Biochemist: How does a nanobody grip a surface where greasy side chains lie among lysines and aspartates, whose charges are costly to take out of water? Our target is a bacterial tyrosine-specific protein phosphatase domain-containing protein.

The target sequence is MRGKWAEGIQPRGLIWIVKDRLAVCERPGGYGPQHRKVRRVEELIWIRRNDFKRVISIIPAPHNLHNYEEFDIDYVHRPVAQDAHLNTVLSVLYSDLNKLIKNGEKLLLHHEEVGDTVGGAMAGYLVWNGFIDTVPEAVTKMEKTLQRVIGPNGREIAAASQNLPTPEEMIAQEEERLAELEASQAEEQVLE

The starting nanobody is AVQLQASGGGFVQPGGSLRLSCAASGFTFSNYAMGWFRQAPGKEREFVSAISSSGGSTYYADSVKGRFTISRDNSKNTVYLQMNSLRAEDTATYYCAASEFQLADDLFARIYTYWGQGTQVTVSS

Folding the sequences together gives this model.
């Protein structure tokens, strides 16, 4: 039993989107009524041993995020849902992915299942970066990569990617935000 | 500045071998996937081979599988293409390219940010 715990078990549905840098998977431990604490522990051990620097949860609810902390796994929560926040969340998510990948981080992104939300979000990521010209082409690629159909929810998420600030605009916005923060911190320090 | 310097091309008879090298500078080489492309006169640039940033995954165009081998040495910031059993149709300018992104099963030139100047390979009797 210690050998299994020492090595862990790969999360279900693990598929690489960007080789050596970004994989997607099912929620560690399973989803819905099939979720098992023992399986979750085994899969978190595997994530740790396979040097995934950061886990990105796109599940709208923040359930079980503290488990990543218990295993010394860095995590980010970017709730992707068809609501008023979708465009803001996607633009932050995609910017995070690019920044972290360019820094050499190995990332694991999950929802409950590798389904419409994951497929749509990843198809949108390809379009947003300009790797694929159109949403229908990107959806077709993701259906092939994930070996499943992407339904209306996923297609709507992918389409939203066309209405986001460009990667260059997001970089410029972040640089401006950091410069303002540094100026504010320097001003505060002088007043003390 | 980013530089990709391809070398090792030349003239070779059919059935011969060549080893191309591409030395990289100006970026953290171990963070980048590397690819080889080629372009013959009057033809579009085509994918030849790619290797992931870690070296753990390699990809080949059907036309070169079994004859060409891609490898990398991250300590020397260099990617290699060993080309065996060369044919006349392999005659082209060979370009190395670099990207932070390598998609799982489709290799598009658009994902490659940096391009080398190329090295000429000529296969002729």
């Amino acid at each position: 039993m210690r050998g299994k715990w020492a090595e862990g078990i790969q999360p279900r549905g693990l598929i690489w989107i960007v080789k050596d840098r970004l994989a997607v998977c099912e929620r560690p431990g399973g989803y819905g009524p099939q979720h098992r604490k023992v399986r979750r522990v085994e899969e978190l051990i595997w994530i740790r041993r396979n040097d995934f620097k950061r886990v990105i949860s796109i599940i709208p609810a923040p359930h079980n995020l503290h488990n990543y902390e218990e295993f010394d796994i860095d995590y980010v929560h970017r709730p992707v849902a068809q609501d008023a926040h979708l465009n803001t969340v996607l633009s932050v998510l995609y910017s995070d992915l690019n920044k972290l990948i360019k820094n050499g981080e190995k990332l694991l992104l999950h929802h409950e299942e590798v389904g419409d939300t994951v497929g749509g979000a990843m198809a949108g990521y390809l379009v947003w970066n300009g790797f694929i010209d159109t949403v229908p082409e990107a959806v077709t690629k993701m259906e092939k990569t994930l070996q499943r159909v992407i339904g209306p929810n996923g297609r709507e998420i992918a389409a939203a990617s066309q209405n986001l600030p460009t990667p260059e605009e997001m970089i410029a916005q972040e640089e401006e935000r950091l410069a303002e923060l540094e100026a504010s911190q320097a001003e505060e320090q002088v007043l003390e | 500045a980013v530089q990709l310097q391809a070398s090792g091309g030349g003239f070779v008879q059919p059935g011969g071998s060549l080893r191309l090298s591409c030395a990289a500078s100006g970026f953290t080489f171990s963070n980048y996937a590397m690819g080889w492309f080629r372009q013959a006169p009057g033809k579009e640039r085509e994918f030849v081979s790619a290797i992931s940033s870690s070296g753990g995954s390699t990809y080949y165009a059907d036309s070169v599988k079994g004859r060409f081998t891609i490898s990398r040495d991250n300590s020397k910031n260099t990617v290699y293409l060993q080309m065996n059993s060369l044919r006349a149709e392999d005659t082209a300018t060979y370009y190395c390219a670099a990207s932070e992104f390598q998609l799982a099963d489709d290799l598009f030139a658009r994902i490659y940010t940096y391009w080398g100047q190329g090295t000429q390979v000529t296969v002729s009797s």

Structural biologist: It has to cover the oily parts while leaving each charge either solvated or paired. The structures here are modelled, so every effect on binding is a prediction, not a measurement. Numbering runs sequentially along each chain, and the reference is the best design so far.

Biochemist: The first round pairs E100→K with A104→E in the binder's CDR3. E100 rests against target K102, and A104 bonds backbone to backbone with target I17. Do these swaps cost us anything?

Structural biologist: Yes, predicted binding falls, so we keep the starting design. No reliable pose emerges. A lysine beside target K102 may be repelled, but either swap could be responsible.

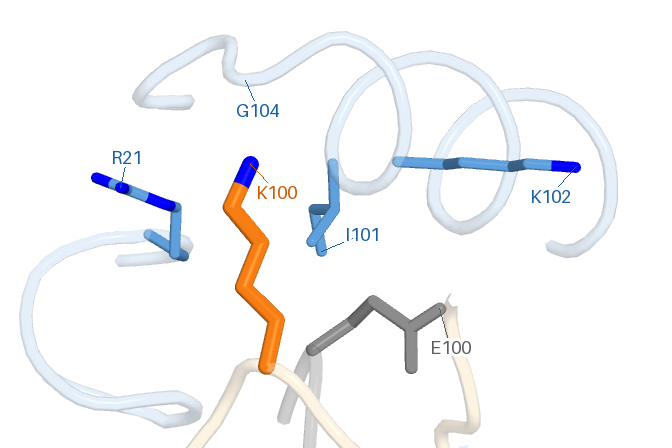
E100→K near target R21, I101, K102 and G104, with the old side chain gray, the new one orange and target residues blue. These views use one predicted model apiece and draw its polar contacts as dashes; the text follows the consensus of the predictions, so the two can differ.

Biochemist: I111, in CDR3, leans on target F131. I wonder whether I111→P makes a weaker binder.

Structural biologist: It is predicted to be stronger, in fact, and becomes the reference. Proline keeps the F131 contact, and binder R110 now meets that ring too, while binder D106 eases off target K141. Proline's restricted backbone may steady the loop against F131.

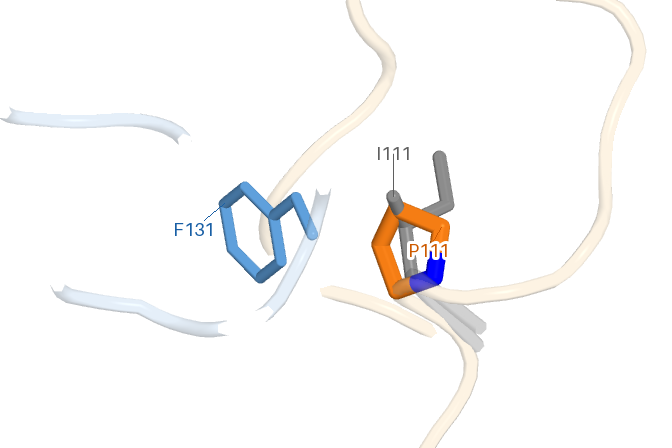
I111→P beside target F131.

Biochemist: S52, in CDR2, hydrogen-bonds to target D20. Evaluate S52→N: better, worse or equivalent?

Structural biologist: Far worse in the prediction, and we drop it. There is no trustworthy pose to inspect. Asparagine can also donate a hydrogen bond, so the trouble may be fitting a larger group beside the aspartate.

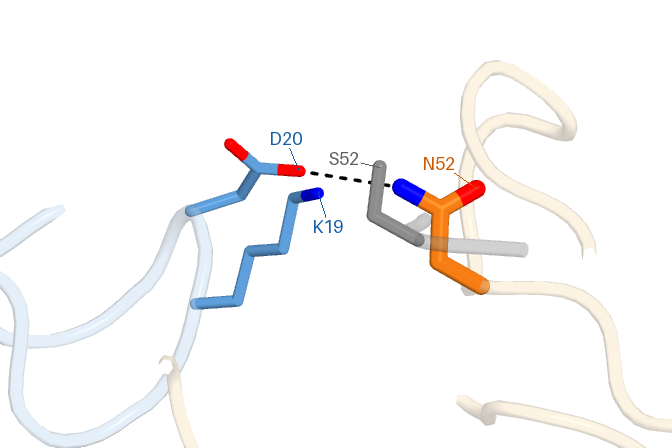
S52→N near target K19 and D20.

Biochemist: Next come S30→W and R110→Y. In CDR1, the backbone of S30 bonds to target R21. R110 forms a salt bridge with target D133, lies against F131 and bonds to the backbone of G130. Weaker or stronger?

Structural biologist: Much weaker, as computed, so the reference stands. The binder's placement is uncertain. Tyrosine cannot supply that salt bridge, though the bulky tryptophan may also interfere.

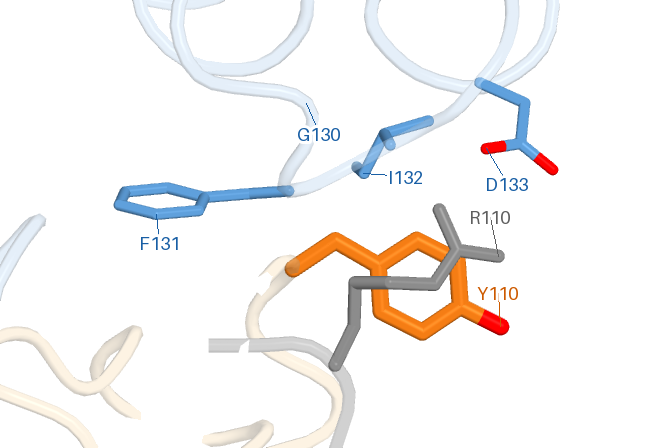
R110→Y with target G130, F131, I132 and D133.

Biochemist: Does N31→S with R110→Q cost us binding? N31, in CDR1, only grazes target R21, K102, N103 and G104, while R110 pairs with target D133.

Structural biologist: Yes, binding is expected to drop, and neither swap stays. The complex has no dependable arrangement. Glutamine is polar but uncharged, which suggests the salt bridge again, without clearing the serine.

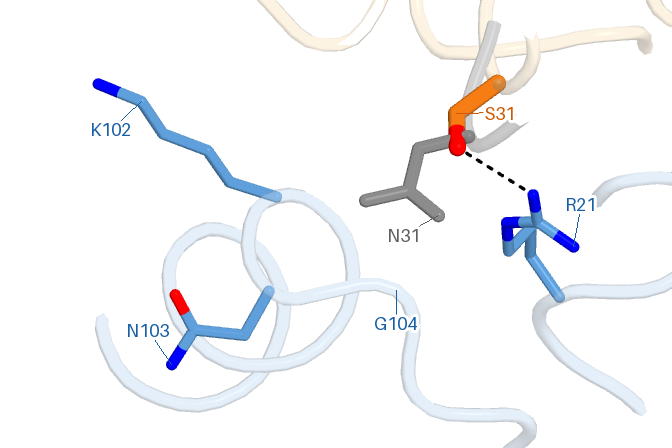
N31→S near target R21, K102, N103 and G104.

Biochemist: Might you tell me whether N31→S with R110→H, starting from those same contacts, weakens the binder?

Structural biologist: Yes, greatly, by prediction, so the reference holds. Again no pose is convincing. Histidine is shorter than arginine and mostly neutral, so it probably pairs poorly with target D133, although this round isolates neither swap.

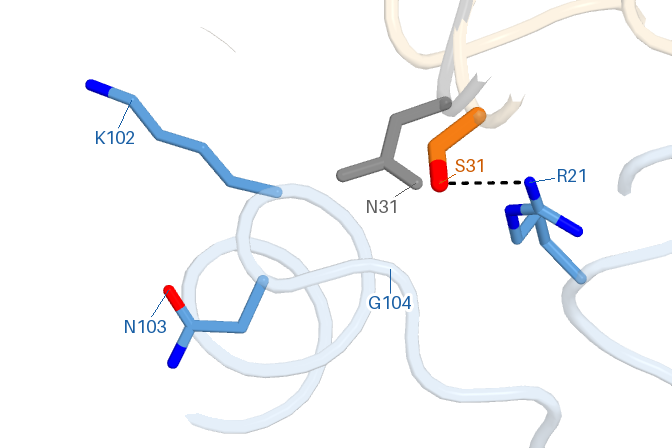
N31→S with target R21 and K102 through G104.

Biochemist: S53 hydrogen-bonds to target D20 and R21, while D106 just brushes target K141. Is S53→L with D106→N better, worse or equivalent?

Structural biologist: Far worse in the model, and both are discarded. The binding geometry is unresolved. Leucine would put a hydrocarbon where a hydroxyl serves charged neighbours, and losing the negative charge near K141 could also matter.

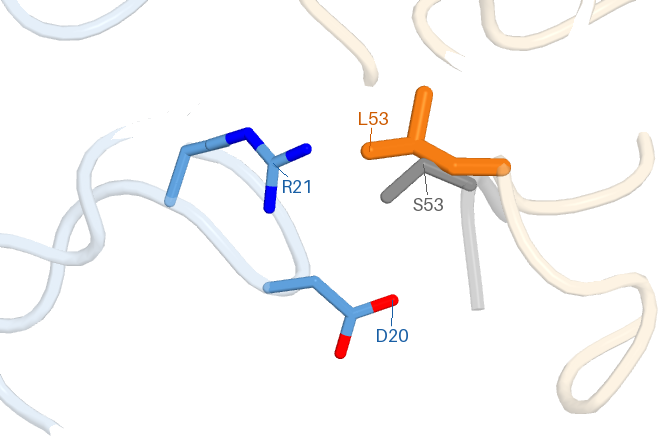
S53→L beside target D20 and R21.

Biochemist: Weaker or stronger with D105→P and R110→Y? D105 hardly reaches target K141, while R110 engages target G130, F131 and D133.

Structural biologist: Predicted to be much weaker, so nothing changes. Without a credible pose, I can only suggest that losing arginine hurts, that proline distorts CDR3 here, or both.

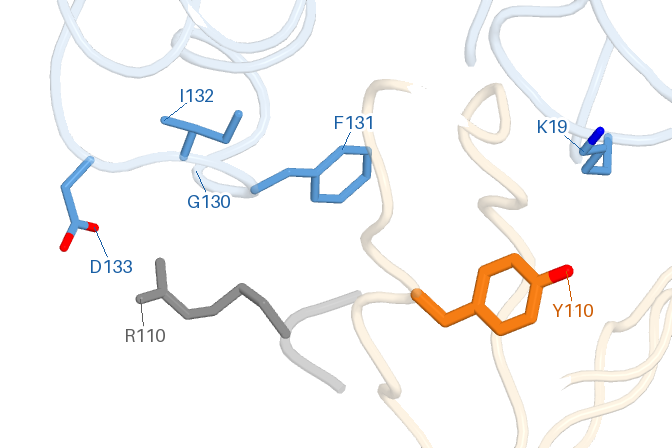
R110→Y, laid onto the earlier design's pose, with target K19, G130, F131, I132 and D133.

Biochemist: Now E100→H and Q102→L. E100 sits against target K102, and binder Q102 shares a backbone hydrogen bond with target K19. Is there a cost?

Structural biologist: No, there is a large predicted gain, and both join P111 in the reference. H100 still meets K102, and L102 keeps the backbone bond, so the contacts alone don't explain it. Less polar side chains may lie more comfortably along the lysines' hydrocarbon stems, but this round cannot divide the credit.

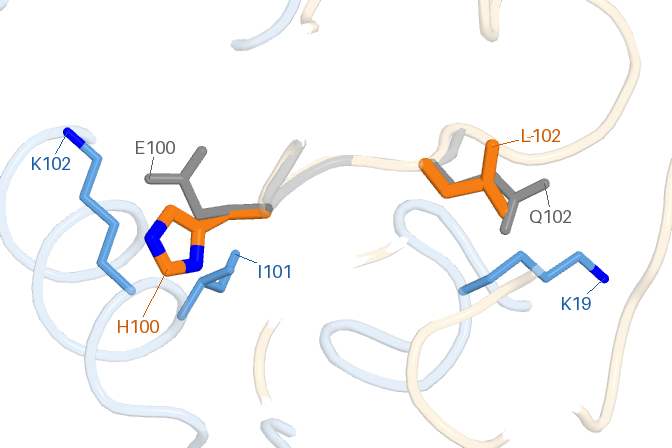
E100→H and Q102→L with target K19, I101 and K102.

Biochemist: A33, in CDR1, has no consistent contact with the target. I wonder if A33→Y weakens binding.

Structural biologist: Yes, the computed loss is large, and alanine stays. No clear pose is available to explain it. The big ring may crowd the binder's own loops.

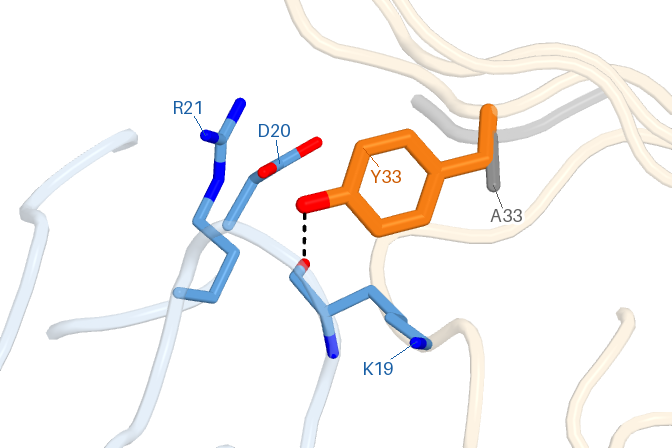
A33→Y with target K19, D20 and R21.

Biochemist: Evaluate S30→E, where serine's backbone bonds to target R21: better, worse or equivalent?

Structural biologist: Better, as predicted, and E30 enters the reference. The backbone bond persists. Elsewhere, binder Y59 settles against target K19, and R110 picks up its hydrogen bond to the target's G130 backbone again. Glutamate shows no salt bridge, so any attraction to this lysine-rich site is only an inference.

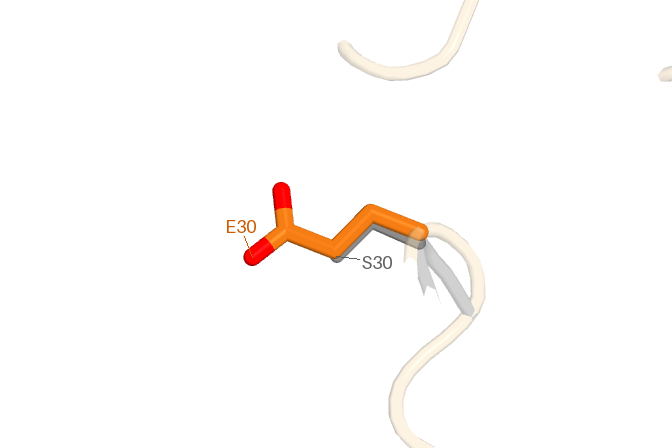
S30→E, with no target residue close enough to be drawn.

Biochemist: H100 now lies against target K102 and hydrogen-bonds to its backbone. Weaker or stronger with H100→Y?

Structural biologist: Far weaker in the prediction, so we keep histidine. Tyrosine still touches K102 but lacks the hydrogen bond. An aromatic ring alone seems insufficient, perhaps because histidine places a nitrogen where tyrosine has no equivalent.

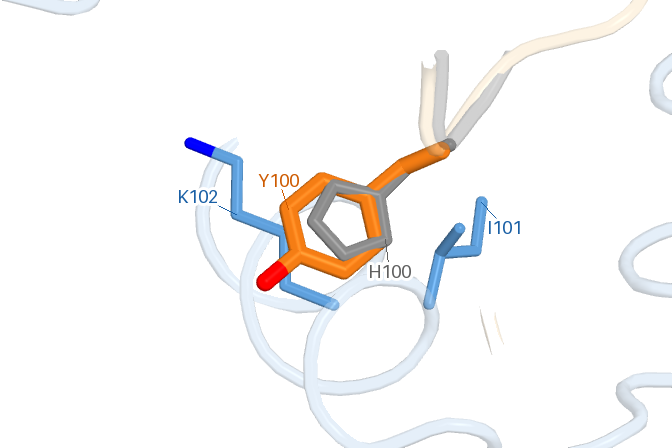
H100→Y beside target I101 and K102.

Biochemist: In this reference, N31 nestles against target G104. Does N31→A cost anything?

Structural biologist: Yes, modelled binding declines, and asparagine stays. Alanine only skims target R21 and K102, and is probably too short to fill the space beside G104.

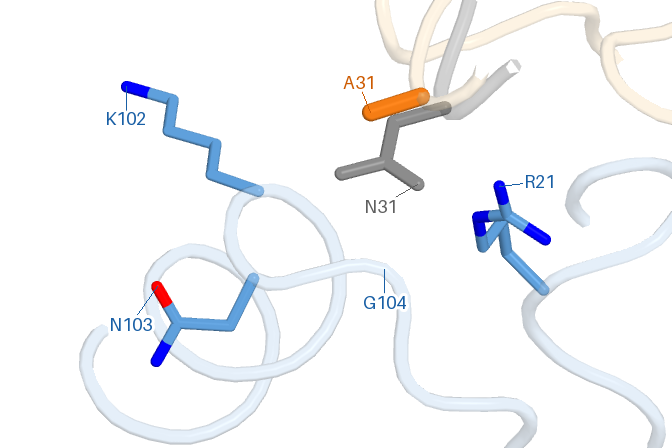
N31→A near target R21, K102, N103 and G104.

Biochemist: L102 now presses against target K19 as well as bonding to its backbone. Could you tell me if the reversal, L102→Q, gives a weaker binder?

Structural biologist: Yes, far weaker by prediction, so leucine is retained. Glutamine keeps the backbone bond but loses the packing. Binder F108 gains contact with target I132, while R110 loses its bond to target G130. This isolates leucine's value, which plausibly comes from covering the nonpolar stem of K19.

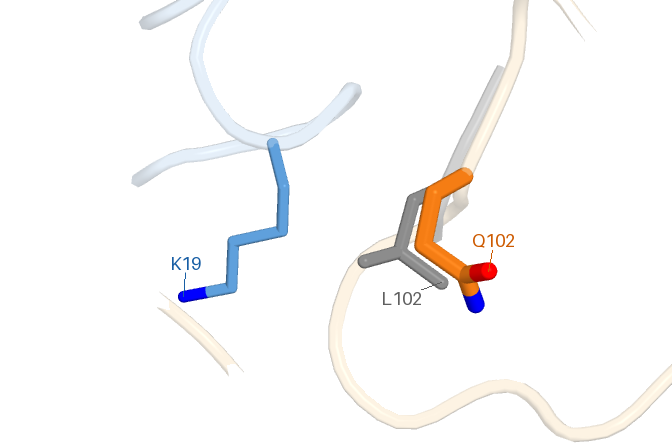
L102→Q beside target K19.

Biochemist: And H100→A, removing the ring that touches target K102 and bonds to its backbone: better, worse or equivalent?

Structural biologist: Far worse, as computed, and the reference stands. Alanine contacts K102 without the hydrogen bond. Binder S53 loses its bonds to target D20, and binder A104 trades its bond to target K141 for packing against W16 and I17. As with tyrosine, the missing histidine bond may matter, and here the disturbance appears to spread.

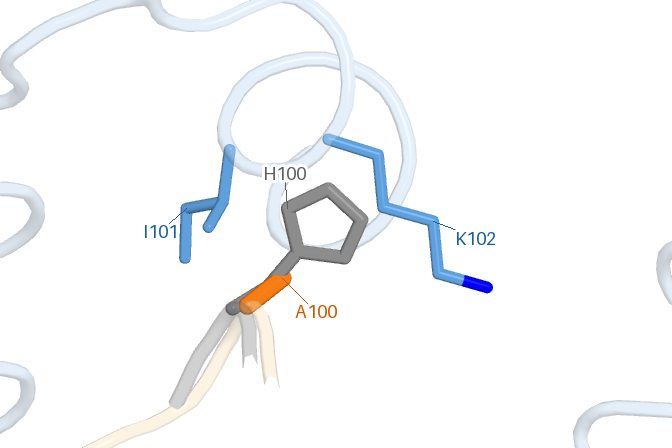
H100→A beside target I101 and K102.

Biochemist: Which design comes out best overall?

Structural biologist: The one carrying S30→E, E100→H, Q102→L and I111→P. It is predicted to bind far better than the start, with a confidently modelled interface.

Its sequence is AVQLQASGGGFVQPGGSLRLSCAASGFTFENYAMGWFRQAPGKEREFVSAISSSGGSTYYADSVKGRFTISRDNSKNTVYLQMNSLRAEDTATYYCAASHFLLADDLFARPYTYWGQGTQVTVSS

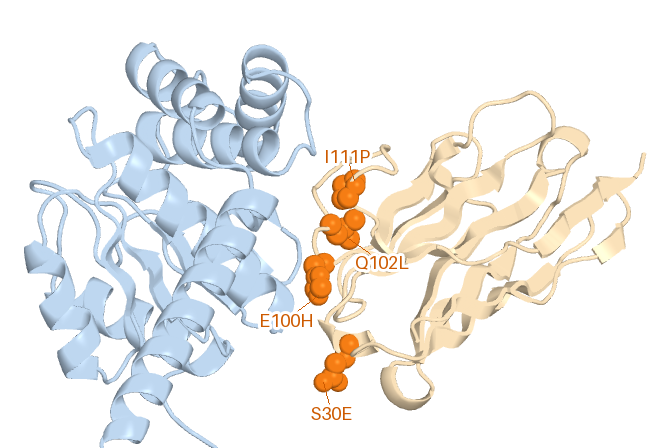
The whole final complex, with the target pale blue, the binder pale orange and side chains that differ from the start as orange spheres.

Biochemist: So what does this target want from a binder?

Structural biologist: The predictions favor a nonpolar CDR3 core. Binder F101 sits among target V18, N98, I101, K102 and F131, while L103 covers target L126 and F131, though neither is varied here. Around them, they favor proline at 111 against target F131, leucine at 102 along target K19, and histidine at 100 bonding to the backbone of target K102.

At the polar edges, they favor small serines at 52 to 54 around target D20, asparagine at 31 by target G104, and glutamate at 30. Arginine at 110 looks worth keeping for target D133, although every replacement comes with a second swap. They argue against extra bulk at 33 or 52, tyrosine or alanine at 100, glutamine at 102 and alanine at 31.